Scientist: The target is a DUF6314 domain-containing protein from Cryptosporangium: MNPYDLVGEWELARRVVDQATGVHGRVSGDLRVSAETEGLVFAESGVLLWEGHRLPVSRVSRLRSVDGEWWMLFEDGRPFHPWRPGVPVVHPCGADTYDGLVDVDQDGRRMRTLWDVHGPAKSQRLITRFTRRGGFRQIG

The starting nanobody, numbered sequentially along its chain, is: EVQLVESGGGLVQPGRSLTLSCAASGSTRWPWSRGWYRQAPGKQRELVAAIAGDKTDKADSVKGRFTISRDNAKNSIYLQMNSLRPEDTALYYCAAIIFSPMRSYWGQGTQVTVSS

Predicted starting complex, target first:
């Protein structure tokens, strides 16, 4: 699947589970995927609901082709993980390890991510679902 | 790693204004929220205002009087406090929350005292 097929507006639903403490968070919001000169920008914006608390949250990531392979990068350009839907990926971060899986449905209308984060003081799981808004897919 | 440094607190008369500033250093790799919290003596810390991207939220007690804003070029957030009241007297903390992994970062706090 061509990454540029992801351009558009998406509904975002995320569950954050801290497995060491049992604390749960939920995020609801939006993802806007837009094209720029050298790839894609993934702009997440939403609201965290956490034990009665309501907080706005956001993240920007960039998807770029690097030496013929697509990579998800943090906003500052540092590498996060290779873009390999269906294939487990790993991001080491200091003493922590992030094990990830990205799944994109064949019709390009739903995506899911799973991240397991493990470290000396933490164990967290993030499950995110993205669903297209607007009901149709652009053909490019 | 994120470090937060507040400034702008002080002693002011009721009805006056202050602007708090919070500069962040370091980088965030994950969804995050930045905001202002306050704690008055003998009370629990409470959210005053928070901002992420183009979305904001405020405590009901400050709606119409306080405005949170950001300057991405300076990696800073601001709290404009107008029509200050004695009950706004508190230690004001800048905070950032990052969700992967979930972690909060806090500044040292800046004192705001509203008194005749």

All structures and binding outcomes here are computed rather than measured.

Hypothetically, would S100A make this binder worse or better at binding the target?

Colleague: Better, by prediction, so it enters the baseline. In the binder's CDR3, serine and alanine make the same backbone hydrogen bond to target Tyr98, and binder Trp30 gains contact with target Arg59. The hydroxyl seems unnecessary, and a nonpolar methyl may suit this spot better.

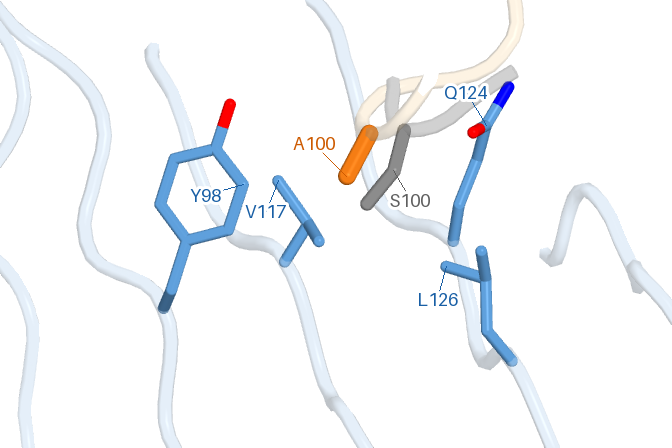
S100A beside target Tyr98, Val117, Gln124 and Leu126, with the old side chain gray, the new one orange and target residues blue. Throughout, dashed lines are the polar contacts of just the one model drawn; the text follows the consensus of the predictions, so the two can differ.

Scientist: Is the A50S variant predicted to bind more strongly than the baseline?

Colleague: No, more weakly, so Ala50 stays. Either side chain at this CDR2 position rests against target Pro56, and binder Arg103 gains contact with target Lys122. The likely cost is placing a hydroxyl against a nonpolar ring without gaining a hydrogen bond to the target.

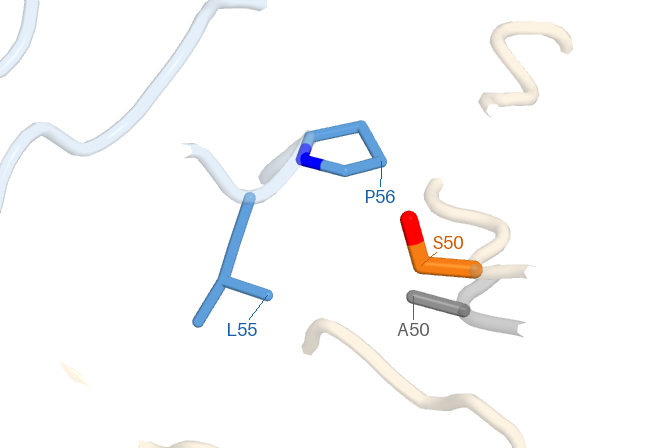
A50S beside target Leu55 and Pro56.

Scientist: How would you sort R29W: stronger binder, weaker binder or no change?

Colleague: Stronger, as modelled, and it is carried forward. Arg29 in CDR1 touches target Phe74 and Cys93 and hydrogen-bonds to His91, but sits near the target's positive Arg78. Tryptophan gives up those contacts and only grazes Arg78. Binder Trp32 gains target Ser58, while binder Trp30 loses target Phe80. Relief of charge repulsion may outweigh the losses.

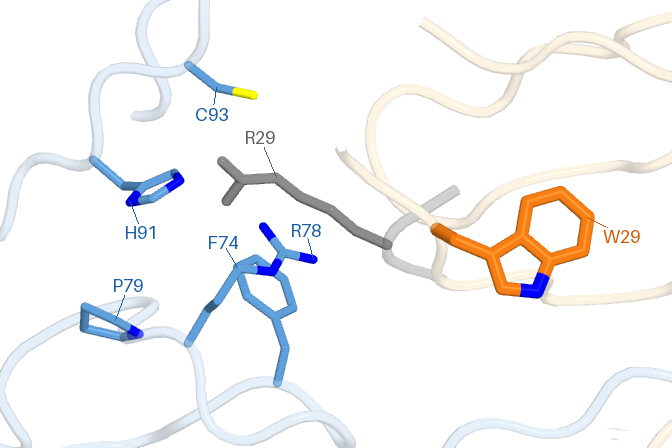
R29W with target Phe74, Arg78, His91 and Cys93.

Scientist: Is P101H neutral as far as binding goes?

Colleague: No, it is predicted to be very detrimental, and is dropped. Pro101 in CDR3 lies against target Tyr98, Val117 and Lys122. Histidine trades that packing for a hydrogen bond to Lys122 and a backbone one to target Gln124. Binder Trp29 gains target Phe74, but binder Trp32 loses target Val27, Leu48 and Ser58. Proline's compact, rigid ring may help seat the wider interface.

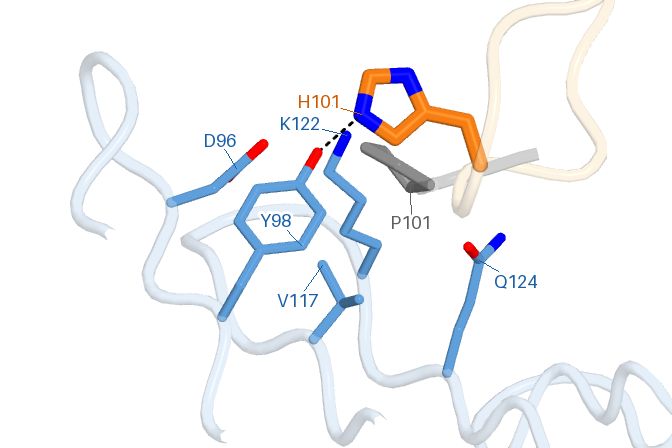
P101H among target Tyr98, Val117, Lys122 and Gln124.

Scientist: If you tried W32Y and K58Y together, what would you anticipate for binding?

Colleague: A predicted improvement, and both join the baseline. In CDR1, Tyr32 keeps tryptophan's backbone pairing with target Ser58 and its packing with Val27, Val57 and Ser58. It exchanges target Leu48 for Arg59 and hydrogen-bonds to target Arg14, which tryptophan simply leans on. Binder position 58, in CDR2, has no consistent target contact either way. Tyr32 is therefore the more visible change, but this step cannot divide the credit.

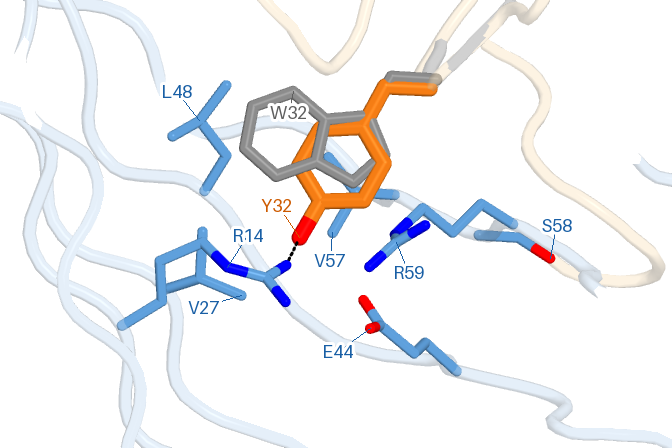
W32Y with target Arg14, Val27, Leu48, Val57, Ser58 and Arg59.

Scientist: Would M102R make binding worse or better?

Colleague: Worse, in the prediction, so Met102 remains. This CDR3 methionine nestles against target Val16, Leu48 and Trp50, and its backbone hydrogen-bonds to target Gln124. Arginine only brushes target Lys122 and Gln124, and binder Ala100 loses its bond and packing with target Tyr98. A charged group appears a poor substitute on this hydrophobic patch.

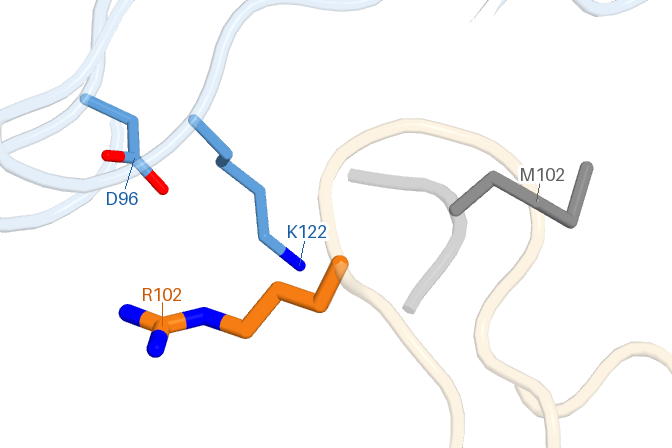
M102R near target Asp96 and Lys122, with the old binder laid onto the new pose.

Scientist: Is the P31I variant a stronger binder than the baseline?

Colleague: Yes, it is computed to be stronger, and is kept. Both residues scarcely reach target Ser58, so direct contact doesn't explain it. Their CDR1 neighbors do change: Trp29 gains packing with target Phe74 and Arg78, and Trp30 with target Tyr98. Replacing proline may let the loop settle its aromatic rings more closely.

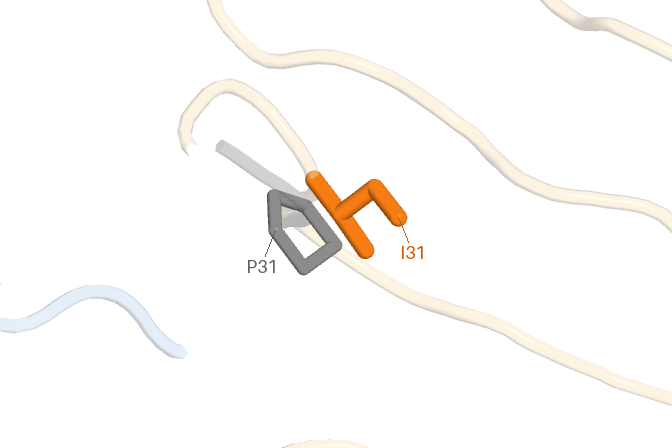
P31I, with no target residue close enough to be drawn.

Scientist: Where does Y32F belong: stronger, weaker or no change?

Colleague: Essentially no predicted change, so the baseline keeps Tyr32. Phenylalanine loses the hydrogen bond to target Arg14 but preserves the backbone pairing and the packing with target Val27, Val57, Ser58 and Arg59. Binder Trp30 and Asp57 pick up target His91 and Pro56, respectively. The ring and backbone seem to matter more than the hydroxyl.

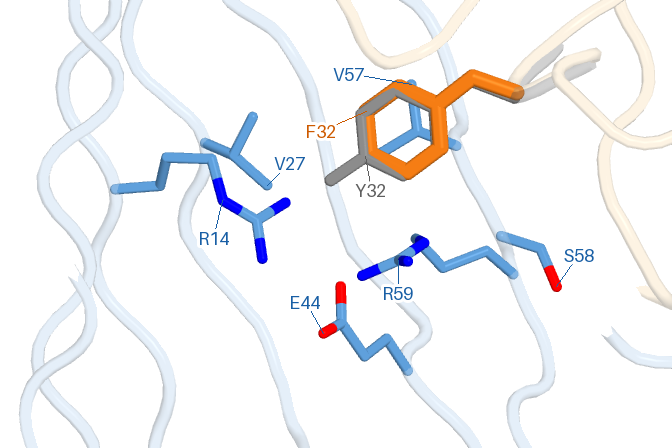
Y32F with target Arg14, Val27, Val57, Ser58 and Arg59.

Scientist: Is combining G53L and P101H a neutral step?

Colleague: No, it is highly detrimental to modelled binding, and neither is kept. Gly53 in CDR2 hardly meets target Ser58, whereas leucine adds packing and a backbone hydrogen bond there. His101 again bonds to target Lys122 and Gln124, giving up proline's packing with Tyr98, Val117 and Gln124. Binder Ala100 and Met102 lose their backbone bonds to the target, though binder Arg103 escapes the like charge of Lys122. P101H is the likelier cause, given its result alone, and the separate effect of G53L is unknown.

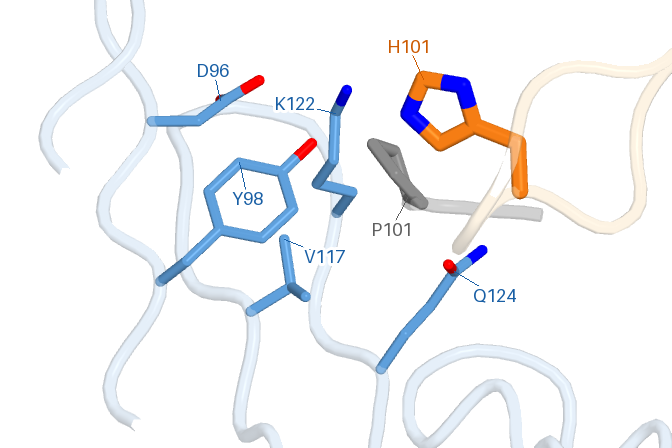
P101H beside target Asp96, Tyr98, Val117, Lys122 and Gln124.

Scientist: What outcome would you anticipate from W29E?

Colleague: Essentially no change in predicted binding, so Trp29 stays. Glutamate still lies against target Phe74 and Arg78 and adds a salt bridge to the latter, while binder Ser104 loses target Trp50. Charge pairing may compensate for the smaller surface, which fits the idea that the original arginine's drawback is its positive charge.

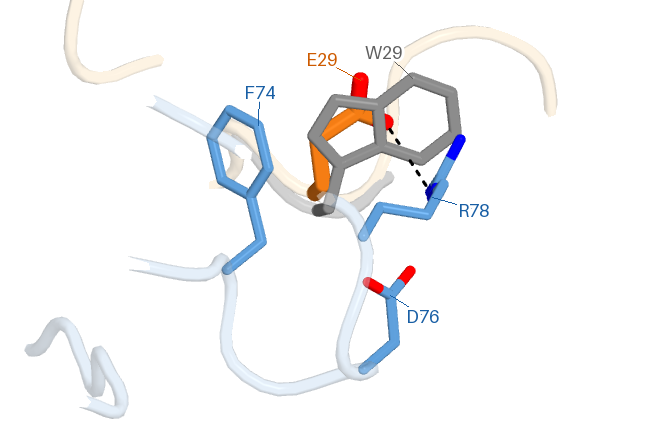
W29E with target Phe74, Asp76 and Arg78.

Scientist: Hypothetically, would F99W make the binder worse or better?

Colleague: Neither, by prediction, and Phe99 is retained. This CDR3 ring contacts target Arg14, Arg59 and Leu126. Tryptophan keeps Arg59 and exchanges the others for target Phe80. Binder Trp30 also reaches target His91, and binder Tyr32 hydrogen-bonds to target Glu44. The gains and losses appear to balance.

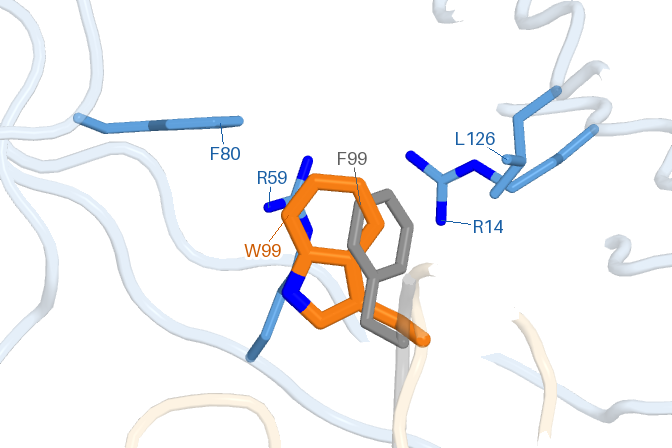
F99W among target Arg14, Arg59, Phe80 and Leu126.

Scientist: Does the A52Y variant bind more strongly than the baseline?

Colleague: No, it is predicted to be far weaker, so Ala52 stays. Both residues at this CDR2 position touch the target strand at Pro56, Val57 and Ser58. With tyrosine, however, binder Tyr32, Leu47 and Ile97 lose target Val27, Leu55 and Trp50, respectively. New hydrogen bonds from binder Tyr32 to target Glu44 and from binder Gly53 to target Ser58 don't compensate. The bulky ring probably pushes closely fitted surfaces apart.

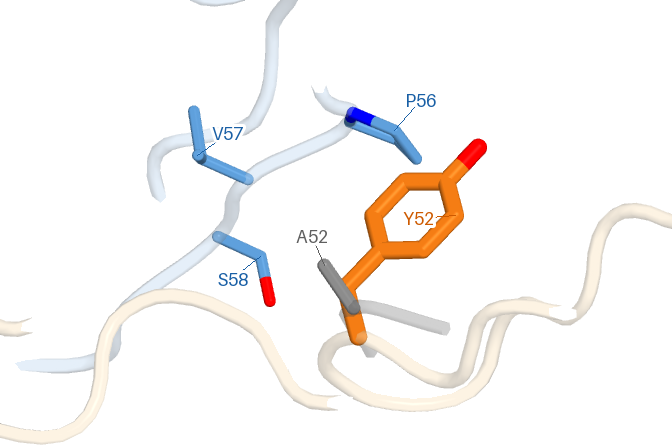
A52Y beside target Pro56, Val57 and Ser58.

Scientist: Which bin takes W29S with R103I: stronger, weaker or no change?

Colleague: Weaker, as computed, and both are dropped. Ser29 keeps target Phe74 but loses Arg78. In CDR3, Ile103 removes the like charge near target Lys122, yet only skims target Trp50 and Gln124. Binder Ser104 loses Trp50, while binder Tyr32 gains packing and a hydrogen bond with target Glu44. Lost packing may explain the decline, but neither edit is tested alone.

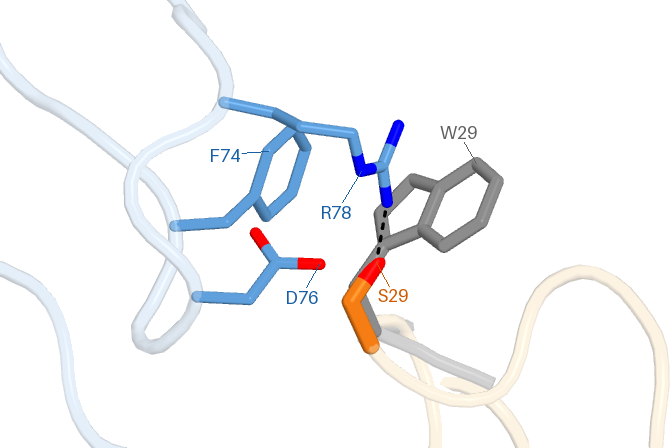
W29S with target Phe74, Asp76 and Arg78.

Scientist: Is K55S a neutral edit for binding?

Colleague: Yes, it is predicted to be neutral, and the baseline stands. Lys55 in CDR2 makes only glancing contact with target Ser45 and Pro56, and serine just brushes Pro56. There seems little to lose at this edge of the interface.

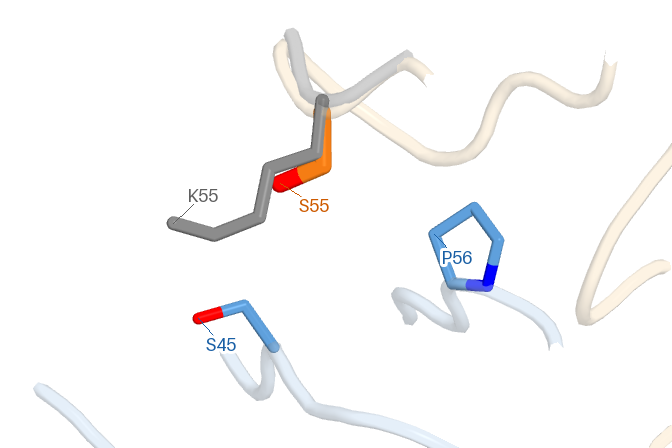
K55S near target Ser45 and Pro56.

Scientist: If you tried D57L, what would you expect?

Colleague: Essentially unchanged binding in the prediction, so Asp57 remains. In the baseline this CDR2 aspartate only lightly touches target Arg54 and Pro56. Leucine settles against Pro56 but gives up a charge that could attract Arg54, plausibly an even trade.

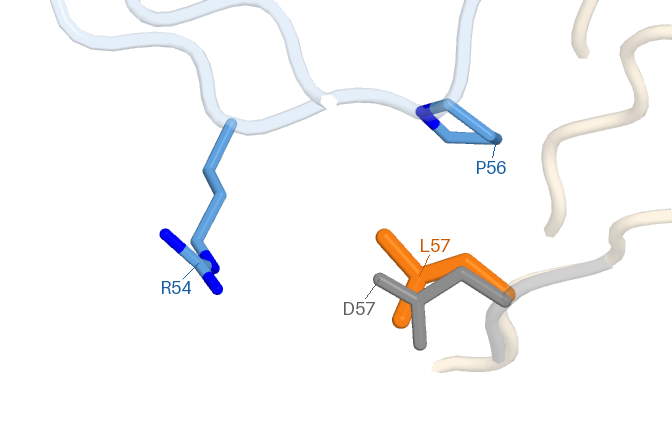
D57L near target Arg54 and Pro56.

Scientist: Which design comes out best overall?

Colleague: The one carrying R29W, P31I, W32Y, K58Y and S100A. It is predicted to bind far better than the start, and its interface is modelled with confidence: EVQLVESGGGLVQPGRSLTLSCAASGSTWWIYSRGWYRQAPGKQRELVAAIAGDKTDYADSVKGRFTISRDNAKNSIYLQMNSLRPEDTALYYCAAIIFAPMRSYWGQGTQVTVSS

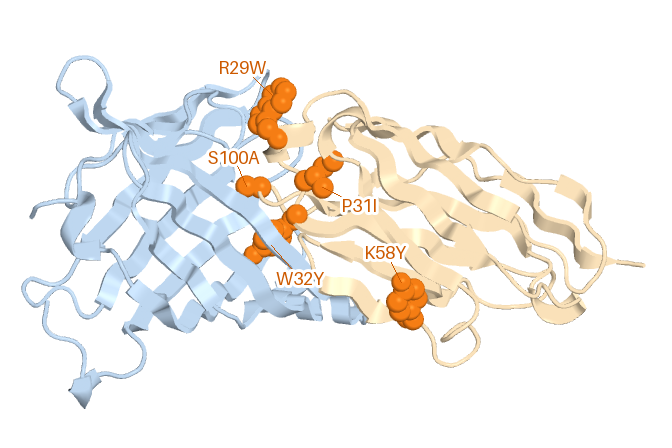
The whole final complex, with the target pale blue, the binder pale orange and side chains that differ from the start as orange spheres.

Scientist: So what does this target want from a binder?

Colleague: The predictions favor a close fit along the target strand from Leu55 to Arg59. Binder position 32 pairs with its backbone and takes tyrosine or phenylalanine, while binder Ser33 hydrogen-bonds to the backbone of target Pro56. Small, nonpolar alanines suit binder positions 50 and 52, and binder Leu47 and Ile97 cover target Leu55.

In CDR1, they favor Trp30 against target Phe74, Phe80 and Tyr98, isoleucine over proline at 31, and tryptophan or glutamate at 29, facing target Arg78. In CDR3, they favor an aromatic ring at 99, Ala100 and Pro101 against target Tyr98, and Met102 on the hydrophobic patch of target Val16, Leu48 and Trp50. Binder positions 55 and 57 tolerate the edits tried.

The predictions argue against arginine at binder position 29 or 102, a hydroxyl at 50 or 100, bulk at 52 and histidine at 101. An added hydrogen bond is not enough reason to give up packing elsewhere on this surface.